The target is a homeobox-domain-containing protein from Conidiobolus coronatus, possibly a single domain of it.

Target sequence: MNGRLRSRSQSKSFLPRRKRVTTKQLQVLNEQFKKNPFPSIEQRSKLSDILDISAKSIQIWFQNKRQTIRNNY

Starting nanobody (VHH), numbered sequentially along the chain: QVQLVESGGGLVQAGGSLRLSCAASGISLDFFDMAWYRQDPGKQRALVARISSKGSAYYDDSVKGRFTISRDNAKNTVHLQMNSLKPEDTAVYYCNARLYLLDNQYWGQGTQVTVSS

The predicted pose of the binder on its target:
């Protein structure tokens, strides 16, 4: 049931049903982004195995990170 | 800023022991394969010991039974216990962190180990 329950989360930090990137996982993702903002399919698959995050979620994370940087500059 | 800092090197008599430590900052070691390499003058760095992110250890044949690699993910450190040291163990020892199957890796600056007869 992880991520299916969306209680009244406006004022509370309850977990949404989506995956959650831990601080340790985020450190690795940020370091990989510094080295290559455009990882290949193979690199995303390797990151997925290392971090235990789906390859699709990694792809979306990199897409969102690139957009956040572009929008802030 | 990712940084690996080695410590614990020094001068020791043959038959003695040293414990090398590698402390990481700026990144968690949980996902990294860690290794110790040595470098002799004029040569490429050579693998001494490796420990996977899951804790499986591998040793070069020349150090099996004498050296033990270990990791402490809670303290973000890796160690090399060096026992029964020989003069041929004299080298600069480097800590290495690598994401398995990726080109991303980090190196410390090295610590000198000198074994006198």
């Amino acid at each position: 049931m992880n991520g299916r329950l969306r209680s009244r989360s406006q004022s509370k930090s309850f977990l949404p049903r989506r995956k959650r990137v831990t601080t340790k996982q985020l450190q690795v993702l940020n370091e990989q982004f510094k080295k290559n903002p455009f990882p290949s399919i193979e690199q995303r698959s390797k990151l997925s195995d290392i971090l235990d995050i789906s390859a699709k979620s990694i792809q979306i994370w990199f897409q969102n990170k690139r957009q956040t940087i572009r929008n802030n500059y | 800023q990712v940084q690996l800092v080695e410590s614990g090197g020094g001068l020791v008599q043959a038959g003695g022991s040293l414990r090398l430590s590698c402390a990481a900052s700026g990144i968690s070691l949980d996902f990294f394969d860690m290794a110790w390499y040595r470098q002799d003058p004029g040569k490429q760095r050579a693998l001494v010991a490796r420990i996977s992110s899951k804790g499986s250890a591998y040793y070069d044949d020349s150090v099996k039974g004498r050296f033990t690699i270990s990791r402490d993910n809670a303290k973000n450190t890796v160690h090399l216990q060096m026992n029964s040291l020989k003069p041929e163990d004299t080298a600069v020892y480097y800590c290495n962190a690598r994401l398995y199957l990726l080109d991303n890796q980090y190196w410390g600056q090295g610590t000198q180990v000198t074994v006198s007869s």

All structures and binding outcomes here come from computed predictions of the interface, and none is measured.

In the first step, the model estimates that G26V+Y106M diminishes binding. Binder Gly26 in CDR1 only grazes target Gln27, while Tyr106 in CDR3 hydrogen-bonds to target Glu31. The variant cannot be placed reliably on the target. Methionine lacks the hydroxyl of tyrosine and valine restricts the backbone more than glycine, so either could be responsible. The starting sequence remains the working design.

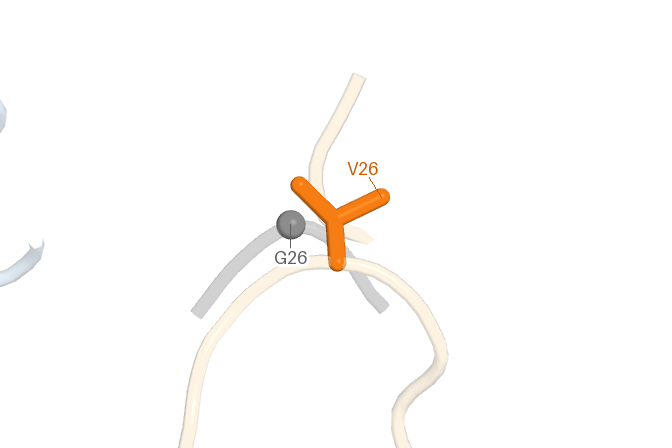
G26V, with no target residue near enough to draw; close-ups show the old side chain in gray, the new one in orange and target residues in blue. Dashes in these pictures mark polar contacts in a single prediction; some don't hold up in repeat predictions, and the text doesn't count them.

With L99I+L101F in place, the binder is predicted to bind about as well as before. In CDR3, Leu99 lies against target Gln32, whereas Ile99 meets target Lys46 and Ile50, and binder Leu102 picks up the Gln32 contact. Phe101 rests on Lys46 just as Leu101 does. The loop seems to redistribute its hydrophobic contacts without net gain, and the pair is not adopted.

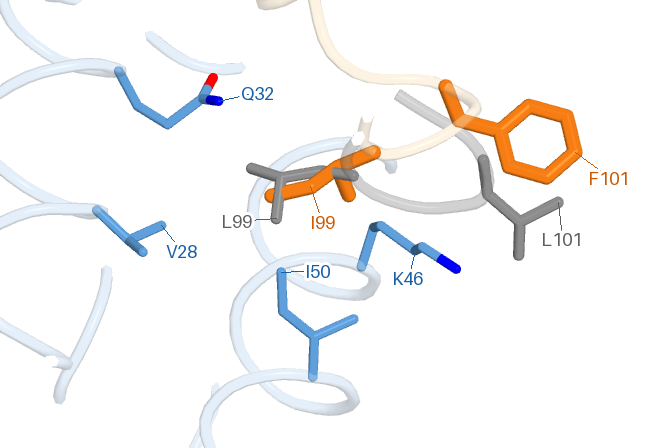
L99I+L101F with target Val28, Gln32, Lys46 and Ile50.

Predicted binding after D30K+F32S is reduced, and the variant has no dependable binding geometry. Asp30 in CDR1 forms a salt bridge with target Lys24, so lysine here would replace an attraction with a pair of like charges. Binder Phe32 has only marginal contact with target Val28, though its ring may support the loop. The charge reversal is a plausible cause but is not tested alone.

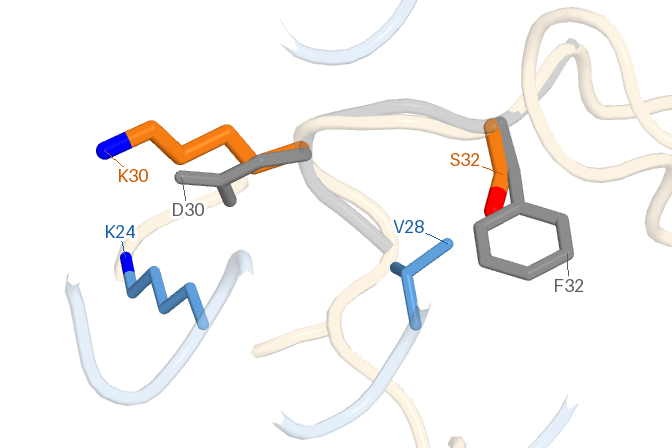
D30K+F32S laid onto the earlier pose, with target Lys24 and Val28.

The computed effect of S28L+Y100F is weaker engagement than in the working design. Ser28 in CDR1 sits against target Lys24 and makes a backbone hydrogen bond to target Gln27, while Tyr100 in CDR3 just reaches target Ile50. Leucine may crowd the close approach at position 28, and phenylalanine removes a hydroxyl at position 100. The variant's placement is too uncertain to separate these effects.

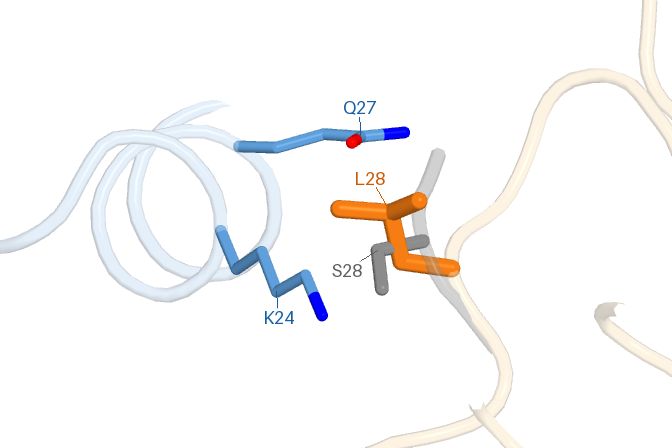
S28L with target Lys24 and Gln27.

The model estimates that F32W+L101A lowers binding, and it finds no convincing arrangement of the complex. Tryptophan enlarges a CDR1 side chain that scarcely meets target Val28, while alanine removes most of the CDR3 side chain lying on target Lys46. Both a disturbed loop and lost packing are possible explanations.

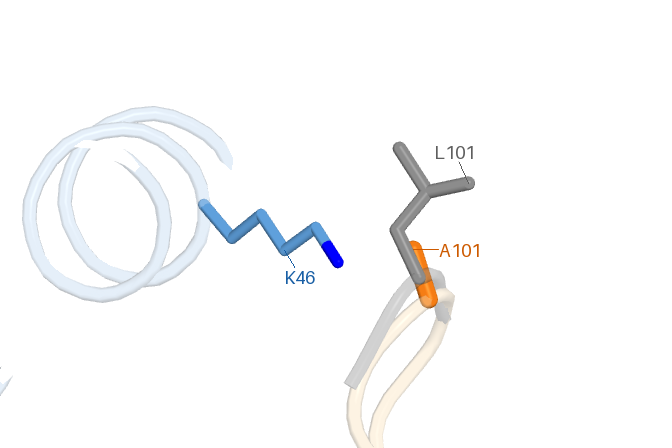
L101A beside target Lys46.

With F31P+L101A, the binder is expected to bind less well, again without a reliable pose. Phe31 in CDR1 bridges two helical stretches of the target, contacting Lys24, Gln25 and Val28 on one and Ile50 and Leu51 on the other. Proline cannot fill that space and also constrains the backbone. This is a likely liability, although L101A again trims the contact with target Lys46.

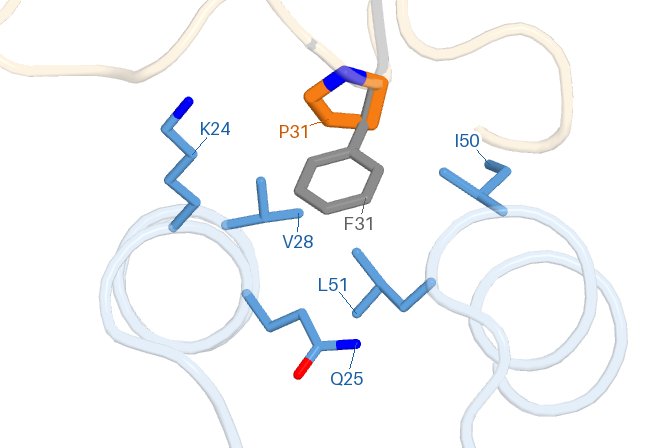
F31P laid onto the earlier pose, with target Lys24, Gln25, Val28, Ile50 and Leu51.

Modelled binding after S28A is improved. Ala28 keeps both the packing against target Lys24 and the hydrogen bond to target Gln27, which uses the backbone and needs no serine hydroxyl. The unchanged contacts do not explain the gain, though a methyl group may suit the aliphatic stem of the lysine better. S28A enters the working design.

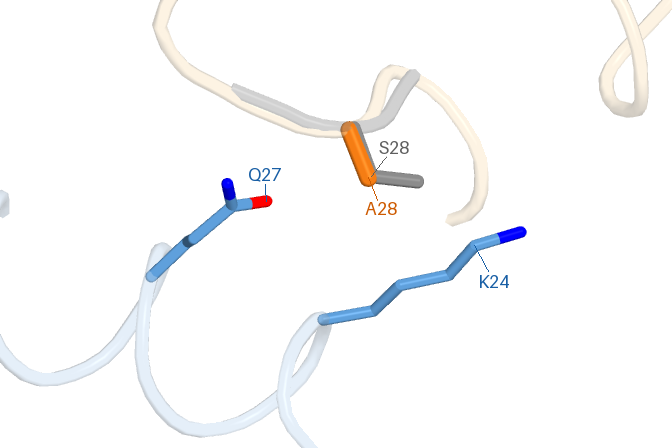
S28A with target Lys24 and Gln27.

The predicted effect of A28G+F31A is a large loss of engagement. Glycine removes the methyl group next to target Lys24 and loosens the backbone that bonds to target Gln27. Alanine removes the ring that reaches target Val28, Ile50 and Leu51. No trustworthy complex emerges, consistent with CDR1 losing much of its packing surface, but the two contributions cannot be separated.

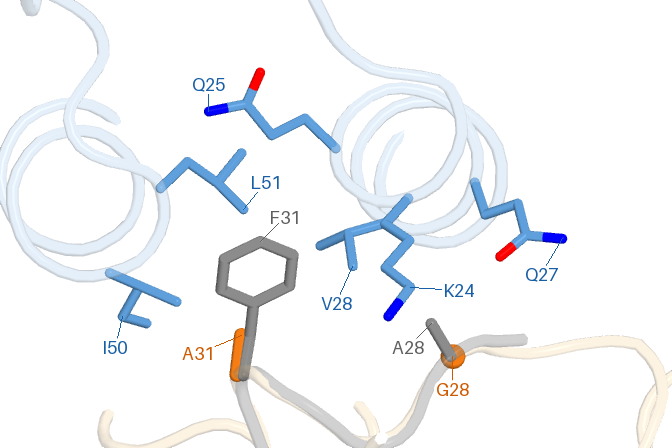
A28G+F31A laid onto the earlier pose, with target Lys24, Gln25, Gln27, Val28, Ile50 and Leu51.

The model estimates that Y100P+L101G boosts binding greatly. Pro100 packs against target Ile50, which Tyr100 only brushed, and binder Leu102 gains a contact with the same isoleucine. Gly101 gives up the packing and backbone hydrogen bond that Leu101 makes with target Lys46 in the working design. Proline followed by glycine often favors a tight turn, which may bring CDR3 onto the hydrophobic surface around Ile50. Both mutations are carried forward.

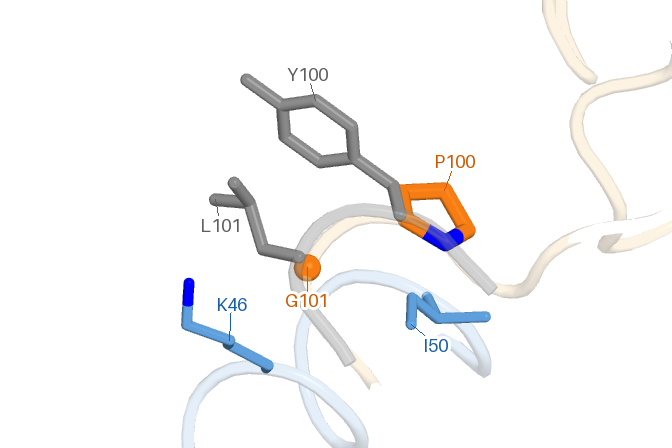
Y100P+L101G with target Lys46 and Ile50.

With A28T+F31H in place, the binder is predicted to bind far worse and has no well-defined position on the target. Threonine adds a branched side chain where Ala28 fits against target Lys24 and Gln27. Histidine retains a ring at position 31, but a smaller and more polar one that probably suits target Val28, Ile50 and Leu51 poorly. Either change may contribute.

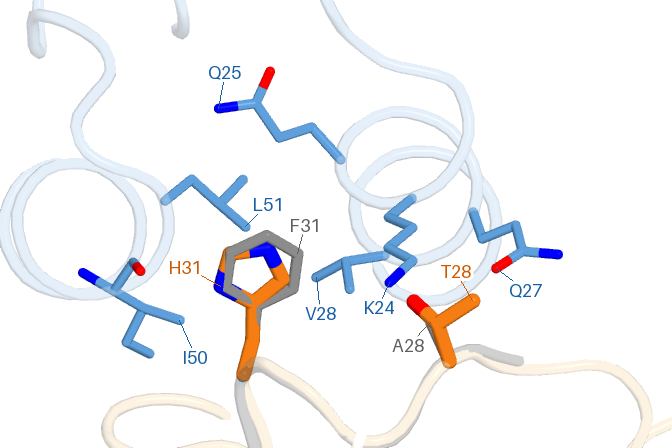
A28T+F31H laid onto the earlier pose, with target Lys24, Gln25, Gln27, Val28, Ile50 and Leu51.

Computed binding after the reversion P100Y is reduced. The restored tyrosine makes only glancing contact with target Lys46 and Ile50, and binder Leu102 loses its hold on Ile50. Binder Gly101 gains a backbone hydrogen bond to Lys46, which evidently does not compensate. This single mutation shows that proline contributes when glycine follows it, probably through both its own packing and its positioning of Leu102. Pro100 stays.

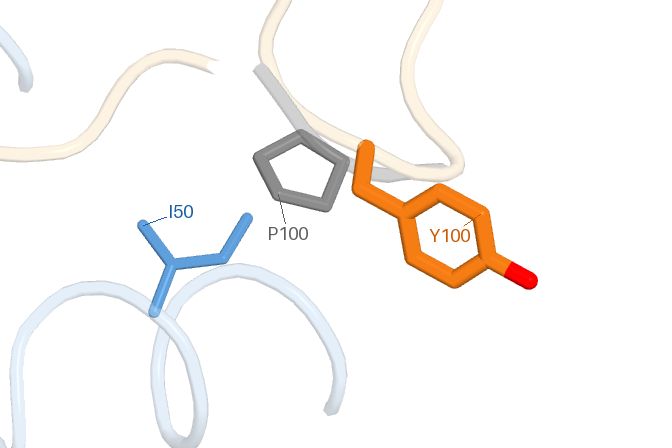
P100Y beside target Ile50.

The modelled effect of D30E+N104K is a sharp drop in engagement, with no credible pose. Glutamate preserves the negative charge facing target Lys24 but lengthens the side chain. In the working design, Asn104 in CDR3 hydrogen-bonds to target Gln32 and lies against both Gln32 and Lys35. A lysine there could disrupt the bond and repel Lys35, although this step alone cannot assign the loss.

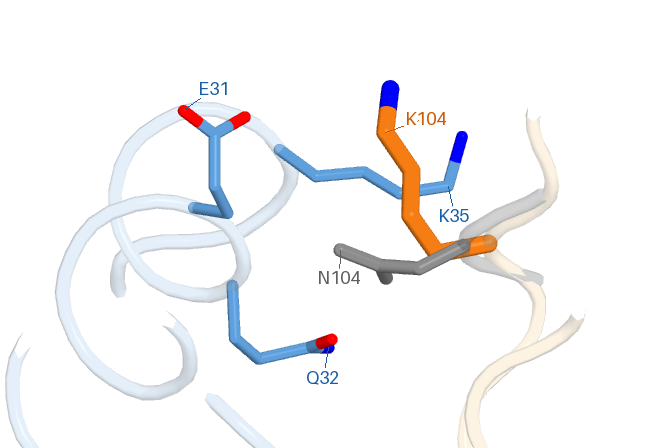
N104K laid onto the earlier pose, with target Glu31, Gln32 and Lys35.

The model estimates that F31L+G101P greatly diminishes binding. Leucine is hydrophobic but lacks the broad, flat face with which Phe31 spans target Val28, Ile50 and Leu51. Binder Gly101 hardly contacts target Lys46, yet a second consecutive proline would strongly restrict the CDR3 backbone. The variant cannot be positioned with confidence, and with both loops altered, neither mutation can be singled out.

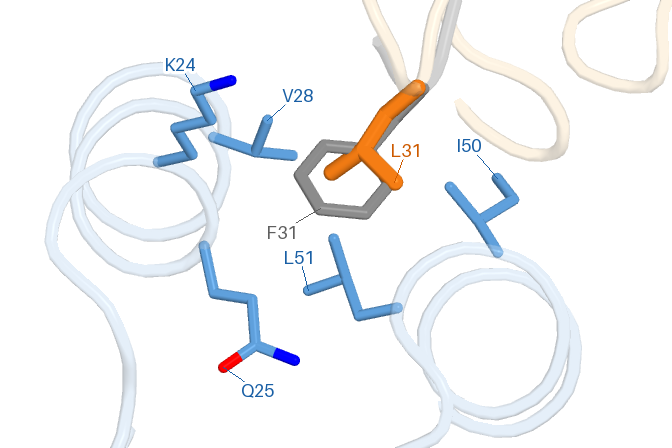
F31L laid onto the earlier pose, with target Lys24, Gln25, Val28, Ile50 and Leu51.

With G26R+N104T, the binder is expected to bind better. Arg26, like the glycine it replaces, only skims target Gln27. Thr104 keeps the hydrogen bond to target Gln32 but loses the packing that asparagine has against Gln32 and Lys35. These contacts do not account for the improvement, and neither mutation is tested separately. Both join the working design.

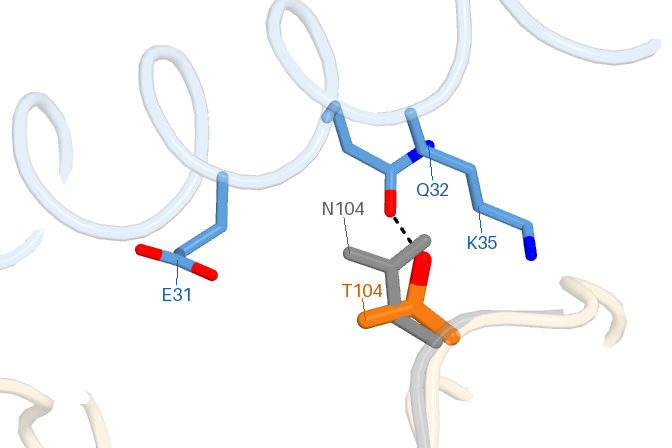
N104T with target Glu31, Gln32 and Lys35.

Predicted binding after L99F+Y106R is much reduced, and the model does not settle on a complex. In the working design, Leu99 fits among target Val28, Gln32 and Ile50, where a rigid phenyl ring may be too large. Arginine could in principle pair with target Glu31, but it replaces the hydrogen bond from Tyr106 and brings positive charge near target Lys35. Either could underlie the loss.

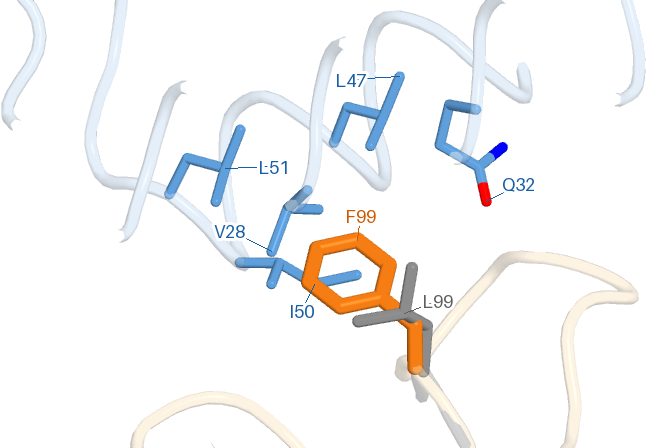
L99F laid onto the earlier pose, with target Val28, Gln32, Leu47, Ile50 and Leu51.

The computed effect of G101S is weaker engagement than in the working design. Ser101 packs against target Lys46 and forms a backbone hydrogen bond to it, both absent with glycine, but binder Leu102 loses its contact with target Gln43. As with P100Y, gaining this hydrogen bond accompanies poorer packing by Leu102. Glycine probably permits a loop shape that is worth more than direct contact at position 101, and it is retained.

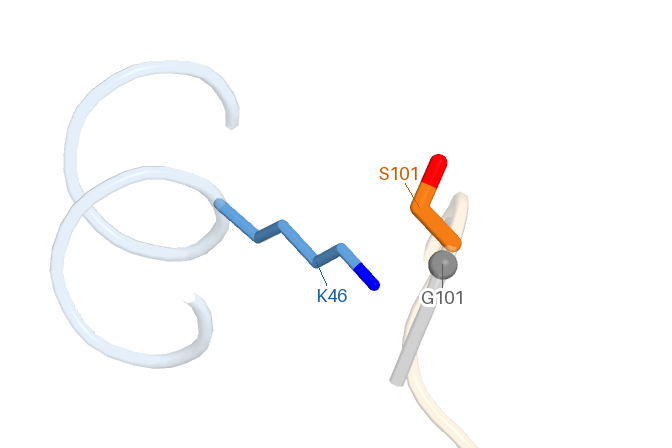
G101S beside target Lys46.

The model estimates that D30E alone leaves binding about the same. Glu30 keeps the salt bridge to target Lys24, although it loses the additional packing made by aspartate. The charge therefore appears to matter more than side-chain length. This points to N104K as the likelier cause of the loss with D30E+N104K, with the caveat that the background has since changed. The working design keeps Asp30.

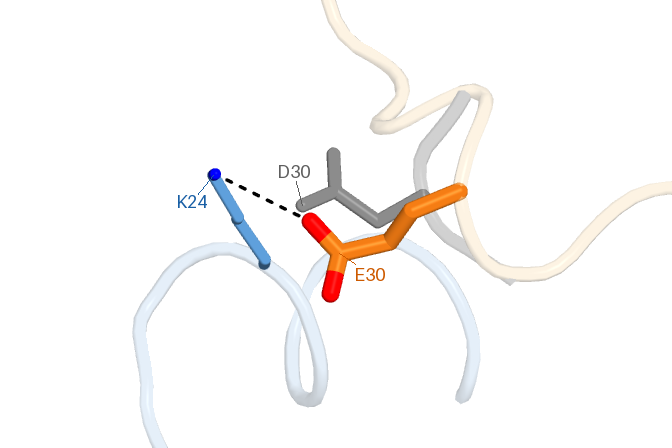
D30E beside target Lys24.

With D30L+F31R in place, the binder is predicted to bind far worse, and no reliable contacts can be assigned. Leucine cannot form the salt bridge to target Lys24. Arginine puts a positive charge near that same lysine, in the space that Phe31 fills against target Val28, Ile50 and Leu51. Both changes appear chemically mismatched to this part of the target.

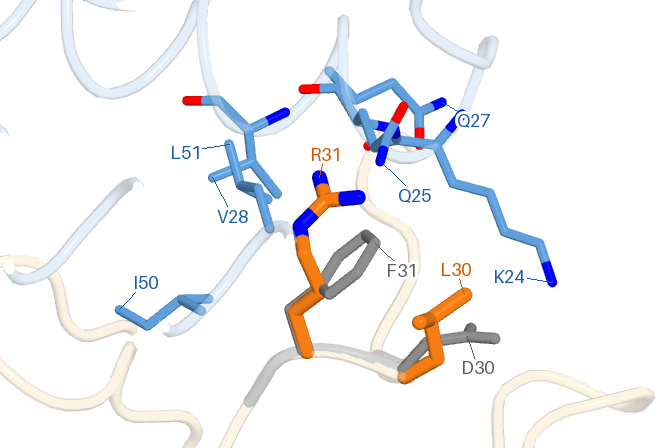
D30L+F31R laid onto the earlier pose, with target Lys24, Gln25, Gln27, Val28, Ile50 and Leu51.

Modelled binding after G101D+Y106D is greatly reduced. Asp106 forms a salt bridge with target Lys35 but loses the hydrogen bond to target Glu31, and it places a negative charge near that glutamate. Asp101 packs against target Lys46, while binder Leu102 loses target Gln43, as it does with G101S. The new salt bridge apparently cannot offset these changes, and the pair is rejected.

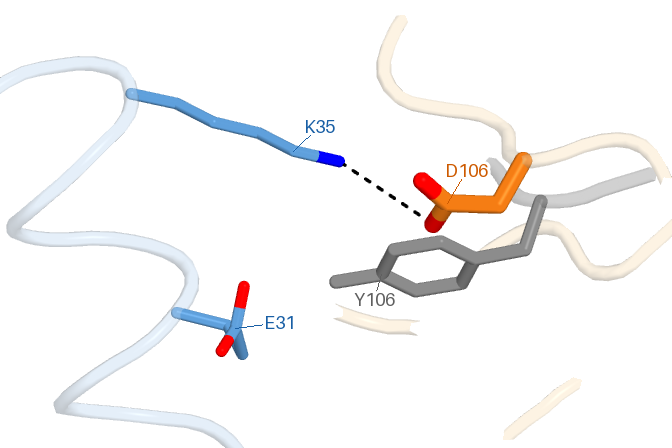
Y106D with target Glu31 and Lys35.

The best design overall carries G26R+S28A+Y100P+L101G+N104T. It has a confidently modelled interface and is predicted to bind far better than the starting nanobody.

Final sequence: QVQLVESGGGLVQAGGSLRLSCAASRIALDFFDMAWYRQDPGKQRALVARISSKGSAYYDDSVKGRFTISRDNAKNTVHLQMNSLKPEDTAVYYCNARLPGLDTQYWGQGTQVTVSS

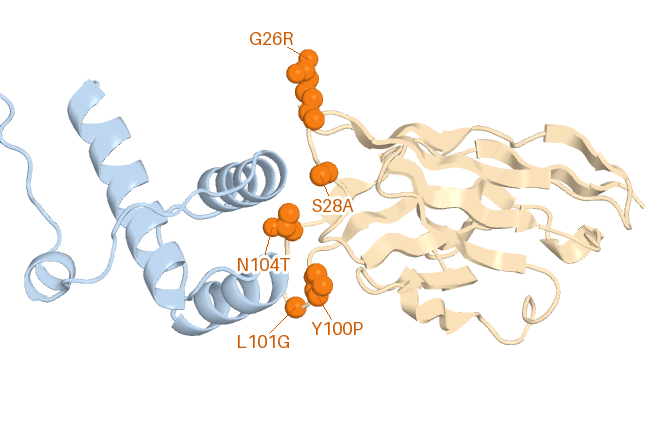
The whole final complex, with the target in pale blue, the binder in pale orange and side chains that differ from the start as orange spheres.

The predictions favor a binder that covers the hydrophobic helical surface formed by target Val28, Leu47, Ile50 and Leu51. In CDR1, Phe31 makes the broadest contact, and every variant replacing it fares worse, although each also carries a second mutation. Position 28 favors the small alanine, with its backbone bonded to target Gln27, and position 30 accepts either aspartate or glutamate opposite target Lys24. Binder Ile27 adds packing against target Gln27, Val28 and Glu31, and framework Val2 also meets Glu31.

In CDR3, the predictions favor an aliphatic side chain at position 99, followed by Pro100 and Gly101, which appear to seat Leu102 against target Gln43, Lys46, Leu47 and Ile50. Polar partners complete the interface, with Thr104 hydrogen-bonded to target Gln32 and Tyr106 to target Glu31. Arg26 accompanies a predicted gain but has no evident role in the contacts.

The changes to avoid, mostly inferred from paired mutations, are loss of the Phe31 ring or the Tyr106 hydrogen bond, added bulk at binder positions 28 and 99, and positive charge facing target Lys24 or Lys35. An extra hydrogen bond or salt bridge is not favored when it comes at the expense of Leu102 packing.